Client: The target is a toxin, with this sequence: MGFEWDENKRQKNLQRHGIDFESAKEIWQGTVLEVPSHHSDPGEERILAVGQIEGRFITVVFTFRGNNRRIISARAARQNEKENYQKEVG

The starting nanobody is: EVQLVESGGGLVQPGGSLTLSCAASGFTVSSYFMAWYRQAPGKKRELVAGIFPSGYTNYMDSVKGRFTISRDNAKNSVYLQMNSLRAEDTAVYYCAAYNVIGTPGSPYRDYWGQGTLVTVSS

The two are predicted to dock like this:
Amino acid sequence: MGFEWDENKRQKNLQRHGIDFESAKEIWQGTVLEVPSHHSDPGEERILAVGQIEGRFITVVFTFRGNNRRIISARAARQNEKENYQKEVG
Amino acid sequence: EVQLVESGGGLVQPGGSLTLSCAASGFTVSSYFMAWYRQAPGKKRELVAGIFPSGYTNYMDSVKGRFTISRDNAKNSVYLQMNSLRAEDTAVYYCAAYNVIGTPGSPYRDYWGQGTLVTVSS
Repeated sequence: MGFEWDENKRQKNLQRHGIDFESAKEIWQGTVLEVPSHHSDPGEERILAVGQIEGRFITVVFTFRGNNRRIISARAARQNEKENYQKEVG
Repeated sequence: EVQLVESGGGLVQPGGSLTLSCAASGFTVSSYFMAWYRQAPGKKRELVAGIFPSGYTNYMDSVKGRFTISRDNAKNSVYLQMNSLRAEDTAVYYCAAYNVIGTPGSPYRDYWGQGTLVTVSS
């Protein structure tokens, strides 16, 4: 599965959260918890993916676009997101 | 073949209660994130409640304390107990299943039921 994004959003996300979308792809080298968002139609769902980069928990918001994950934002995981990951992944 | 079959919808008065059921076949409900979504006319489908493989649950804010999601592994079924129903809870309710724990090489999958109508009116 590939990745894509809007370059302007990548720059803004880097400024706001200090996380480059290029680096955010690394969470998918390990185990991720992917949960659909509360407000979406099937096939257009935004997914919250929680994973790790060098032990740091990162939440990436994305949508599926064909065989690609289209990254919308990437930020440090919130406490409840880390706790949920630990409960499910172990 | 995977199937999700909802039942239990109907007409109920404000303040009333209703239990929705989702019977699953073709997979084990305890291995998936099982969820109830709802869609009112002219609105986007929204996540109402979900239960993770671990048994951890989440709820949208407006239903917390009123709705309870539960799972019966022996019957391979998921339920939504809806109490203190309000007019704004009127919607078609859908059961959905997601494989939420991803590893390299594990494909994303989602499954949906046909929906069951809940109408809350006096």

Consultant: All the structures and binding effects here come from computation rather than measurement.

Client: Numbering each chain sequentially, what does I101V in the binder's CDR3 do?

Consultant: It ranks about level with the start, which remains the baseline. Isoleucine rests against the target's helical residue E88, and the shorter valine touches both E88 and V89. A backbone hydrogen bond between binder R45 and target S40 also disappears, with no net effect.

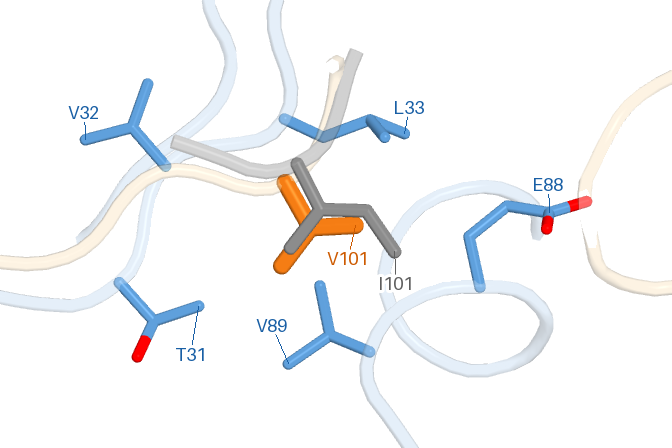
I101V is shown with the old side chain gray, the new one orange, and target residues including L33, E88 and V89 blue. The close-ups each come from a single predicted structure, whose polar contacts are dashed; the discussion ignores those that don't recur across predictions.

Client: What about Y98L/Y108M, also in CDR3?

Consultant: Predicted binding hardly changes, so neither edit is kept. Leucine retains tyrosine's contact with target P36 but cannot hydrogen-bond to E45, and methionine gives up target F64. Framework residues L47 and M60 gain contacts with target P36 and H38, respectively, which may offset those losses.

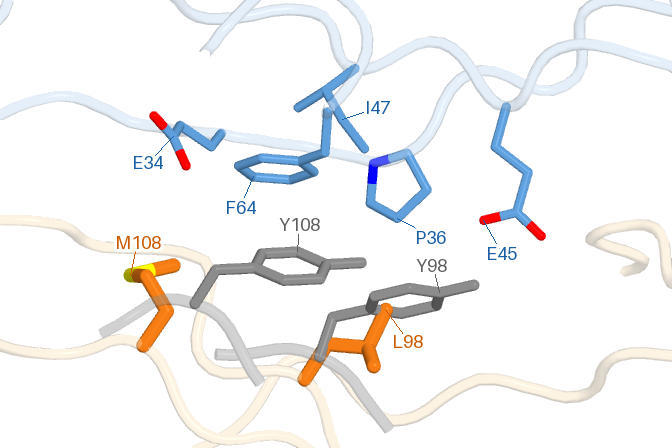
Y98L/Y108M appears with target P36, E45 and F64.

Client: And Y108R alone?

Consultant: It scores about the same as the baseline and is set aside. Arginine lies against target F64 as tyrosine does, so its long side chain seems able to stand in for the ring.

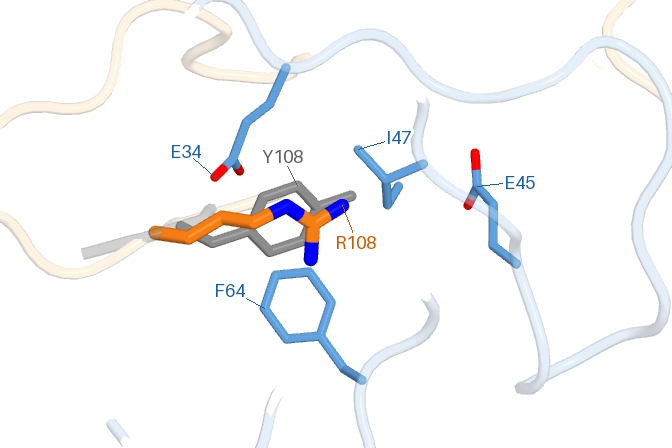
Y108R is drawn near target E34, I47 and F64.

Client: How does N58S/Y108F fare?

Consultant: The pair is predicted to boost binding and becomes the baseline. In CDR2, N58 has no consistent partner, whereas serine hydrogen-bonds to H38 in a target loop. Phenylalanine preserves the contact with target F64. The new bond is a plausible cause, but this design cannot separate the two edits.

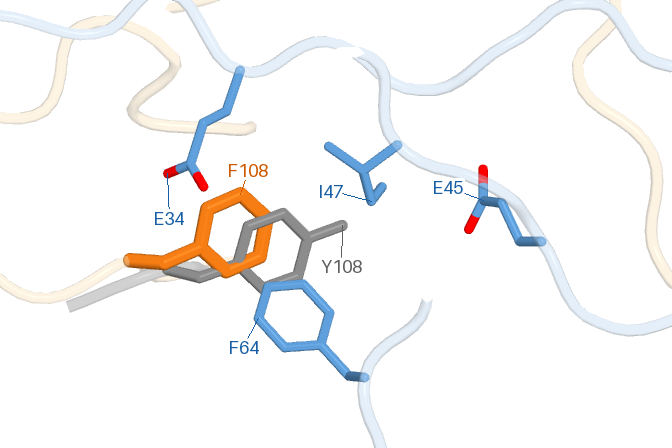
The Y108F edit is shown with target E34, I47 and F64.

Client: What happens with G102L in CDR3?

Consultant: The modelled interaction gets stronger, and the edit is carried forward. Glycine offers only a backbone hydrogen bond to target V32. Leucine keeps that bond and lays a side chain against E34 on the target's strand, probably adding buried surface beside the paired backbones.

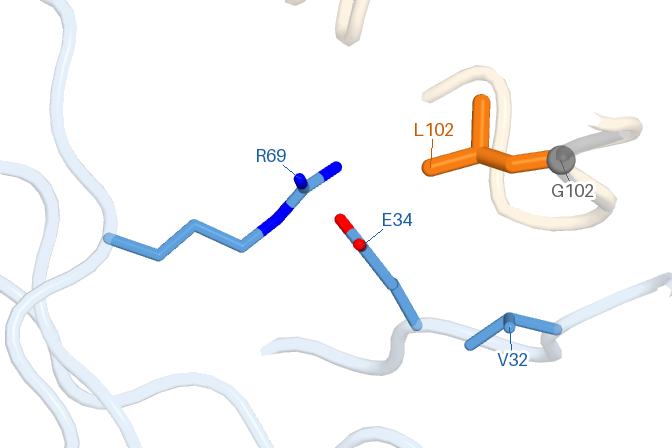
G102L appears beside target V32, E34 and R69.

Client: How about F33Y/F108G?

Consultant: That design ranks worse and is dropped. In CDR1, tyrosine keeps phenylalanine's contact with target P36 and adds V35. Glycine at 108, however, has no side chain to cover target F64. That loss is the likelier cause, though both edits are in play.

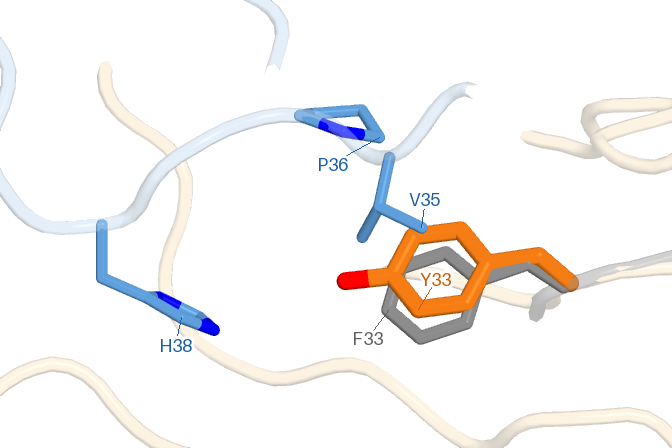
The F33Y edit is drawn with target V35, P36 and H38.

Client: And F33Y/F108Y?

Consultant: This pair is predicted to be harmless, with no gain, so the baseline stands. The rings still meet target P36 and F64, and the added hydroxyls find no partners. Since this design differs from the previous one only at binder position 108, glycine looks responsible for that decline.

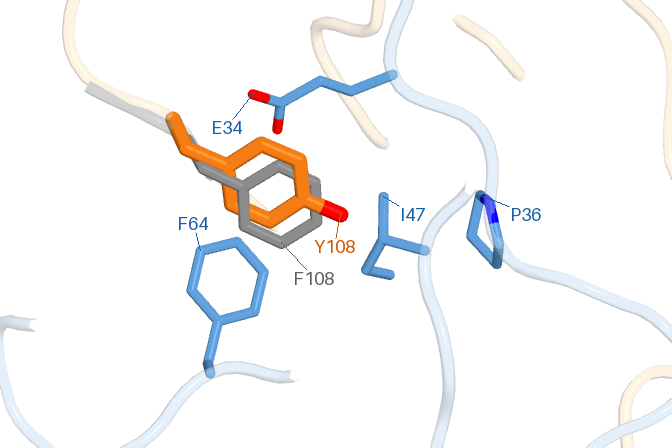
The F108Y edit is shown near target P36, I47 and F64.

Client: What does V100L do in CDR3?

Consultant: It is predicted to diminish binding sharply, so valine stays. Valine nestles against target L33 and E34 while its backbone hydrogen-bonds to that of E34. Leucine keeps the bond but shifts its packing to L33 and V35, and binder I101 trades target E88 for V89. The site seems to suit a compact, beta-branched residue, with extra bulk disturbing the surrounding loop.

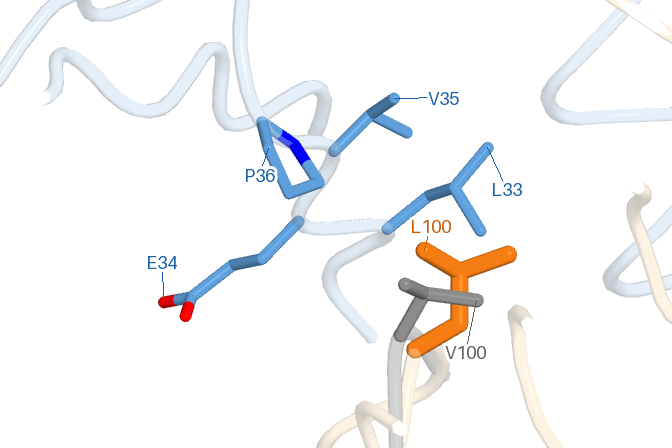
V100L appears alongside target L33, E34, V35 and P36.

Client: How does S54R in CDR2 compare?

Consultant: It scores below the baseline and is not kept. Serine touches target K87 and hydrogen-bonds to E88 through both backbone and side chain. Arginine retains the backbone bond and leans on E88, but loses the other bond and K87. No salt bridge appears despite the opposite charges, suggesting that a small, well-placed hydroxyl matters more here.

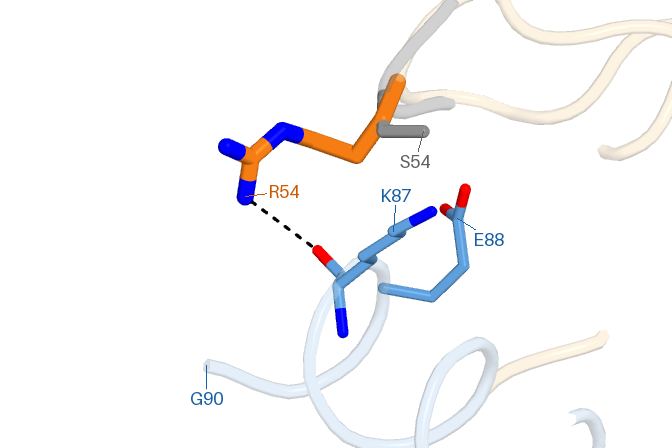
S54R is drawn with target K87, E88 and G90.

Client: What comes of Y98I?

Consultant: The design ranks better and becomes the baseline. Tyrosine contacts target P36 and hydrogen-bonds to E45, while isoleucine only grazes P36. Binder T103 gains a contact with target T31, but the contacts do not really explain the improvement.

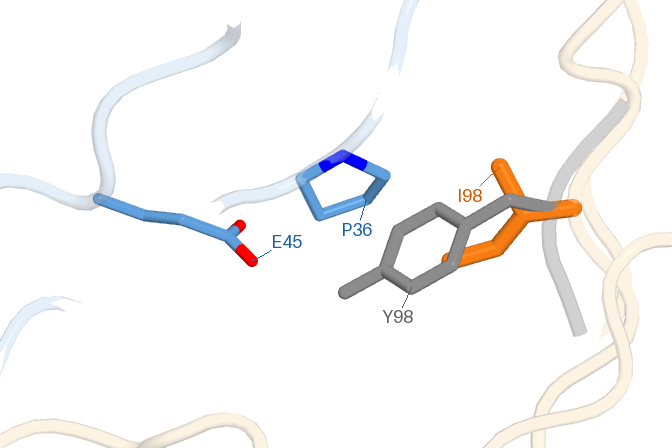
Y98I is shown beside target P36 and E45.

Client: What about S54V/L102F?

Consultant: The modelled interaction gets weaker, so both edits are discarded. Valine touches target E88 but loses serine's hydrogen bonds to it, and binder I101 loses E88 too. Phenylalanine keeps the backbone bond to target V32 while packing against W28 and V32 instead of E34. The missing hydroxyl would fit the S54R result, but either edit could contribute.

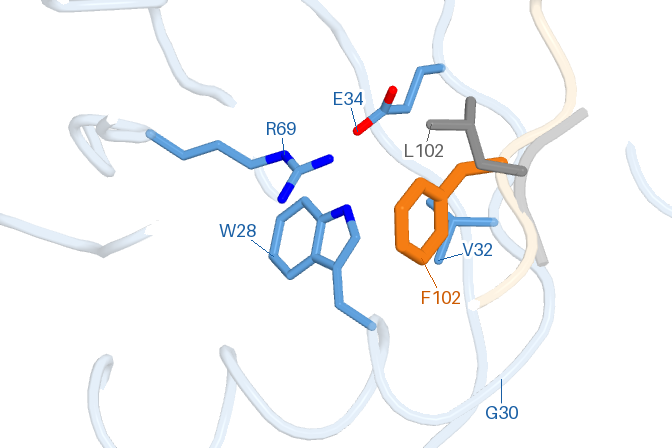
The L102F edit appears with target W28, V32 and E34.

Client: And V100Y/T103Y in CDR3?

Consultant: It scores far below the baseline, which stays in place. Binder position 103 touches target T31 with either side chain. Tyrosine at 100 keeps target L33 and the backbone bond, but its packing moves from E34 to E88. Given V100L, excess bulk at 100 is the likely problem.

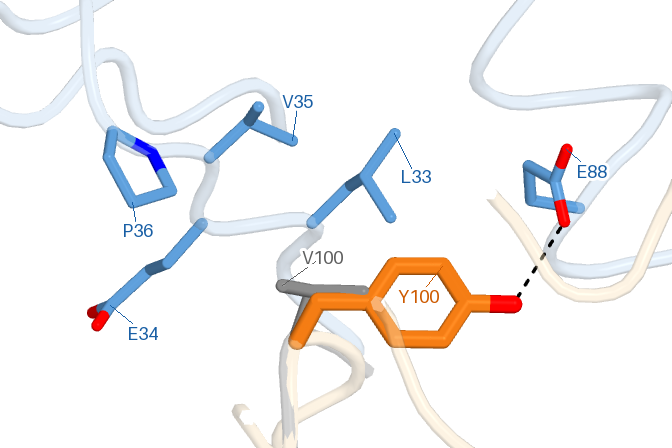
The V100Y edit is drawn near target L33, E34 and E88.

Client: How does V100W fare?

Consultant: It is predicted to be very harmful and is rejected. The binder can no longer be placed reliably on the target, so there are no trustworthy contacts to compare with valine's. Tryptophan is presumably too large for the space beside target L33 and E34.

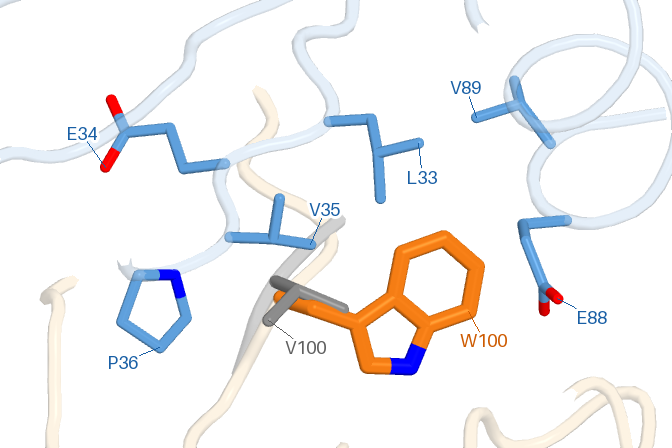
V100W is shown with target L33, E34, V35 and E88.

Client: What does S106G/D110E do?

Consultant: The ranking is essentially unchanged, and the pair is not adopted. Neither CDR3 position holds a lasting contact with the target before or after. Binder T103 slips away from target T31 at no apparent cost.

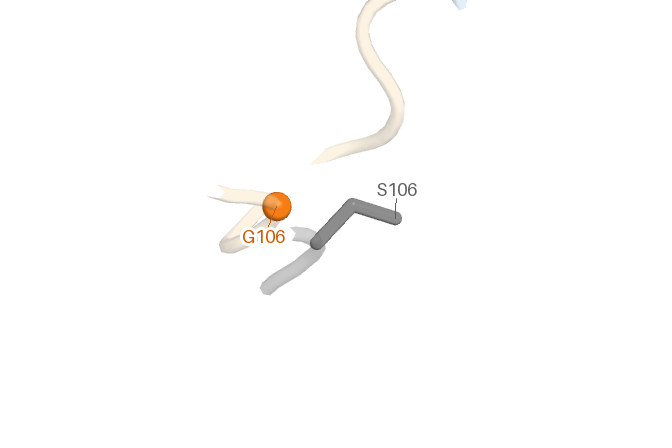
The S106G edit is shown, with no target residue near enough to draw.

Client: And F108R/D110E?

Consultant: Together they are predicted to be helpful, giving a new baseline. Phenylalanine at this stage only brushes target F64, whereas arginine packs against it and forms a salt bridge with target E34. Binder E110, like the aspartate it replaces, has no steady partner, so arginine is the probable contributor, though it is not isolated here. Y108R in the starting design makes no such bridge and brings no gain, suggesting that its value depends on the surrounding residues.

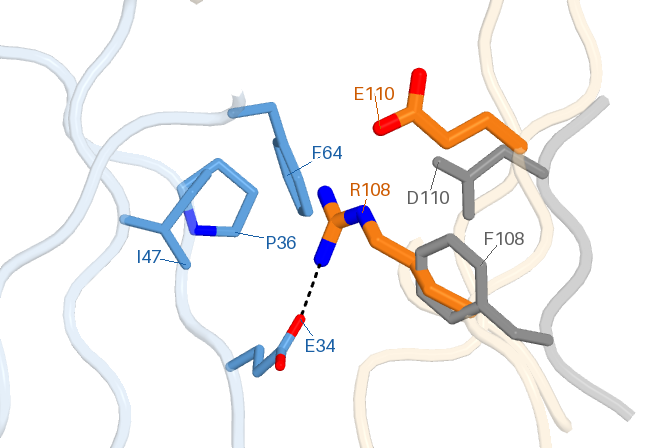
F108R/D110E appears with target E34, P36, I47 and F64.

Client: What happens with R108G?

Consultant: It ranks worse, so arginine stays. Glycine loses both the salt bridge to target E34 and the packing against F64. This single edit shows that the side chain contributes to predicted binding, without separating charge from packing.

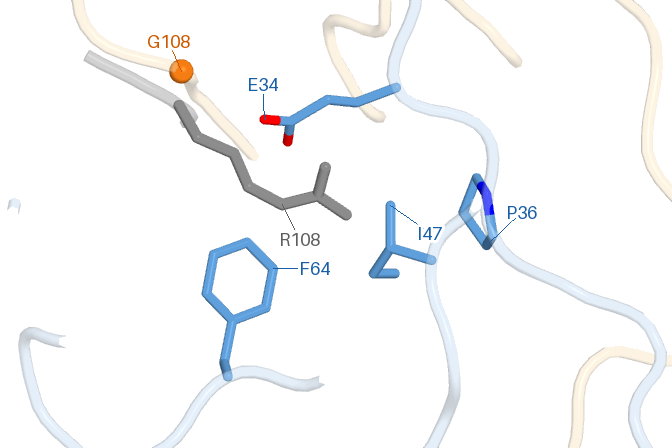
R108G is drawn near target E34, I47 and F64.

Client: Which design is best overall?

Consultant: The one carrying N58S/Y98I/G102L/Y108R/D110E. It ranks far better than the start, and its interface is predicted with confidence. Its sequence is: EVQLVESGGGLVQPGGSLTLSCAASGFTVSSYFMAWYRQAPGKKRELVAGIFPSGYTSYMDSVKGRFTISRDNAKNSVYLQMNSLRAEDTAVYYCAAINVILTPGSPRREYWGQGTLVTVSS

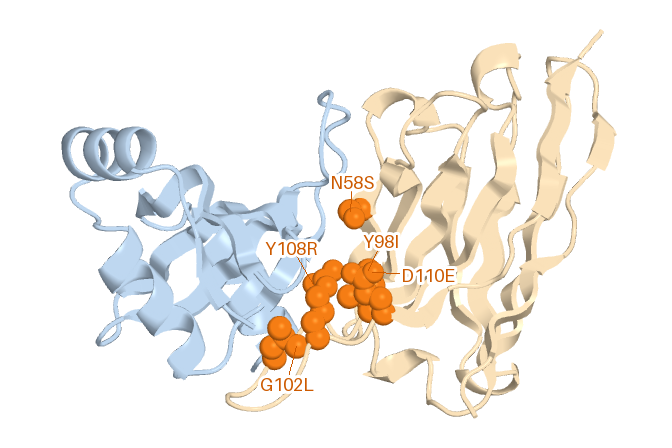
The whole final complex is shown with the target pale blue, the binder pale orange, and side chains that differ from the start as orange spheres.

Client: What does this target want from a binder?

Consultant: The predictions favor a CDR3 whose backbone pairs with target V32 and E34 through binder positions 102 and 100. They prefer compact valine at 100, leucine at 102 to cover target E34, and arginine at 108 where it can reach both E34 and F64. Isoleucine beats tyrosine at binder position 98 for unclear reasons, while 101 accepts isoleucine or valine.

Around that core, the favored design uses small hydroxyl side chains: S54 bonds to target E88, and S58 to target H38. The binder's aromatic F33 and F52 cover target P36 and V35, respectively, while its framework reaches target E45 through Y37 and H38 through L47 and M60.

Above all, the predictions argue against enlarging binder V100. They also disfavor glycine at 108 and giving up the hydroxyl at 54, even for a charge that looks complementary.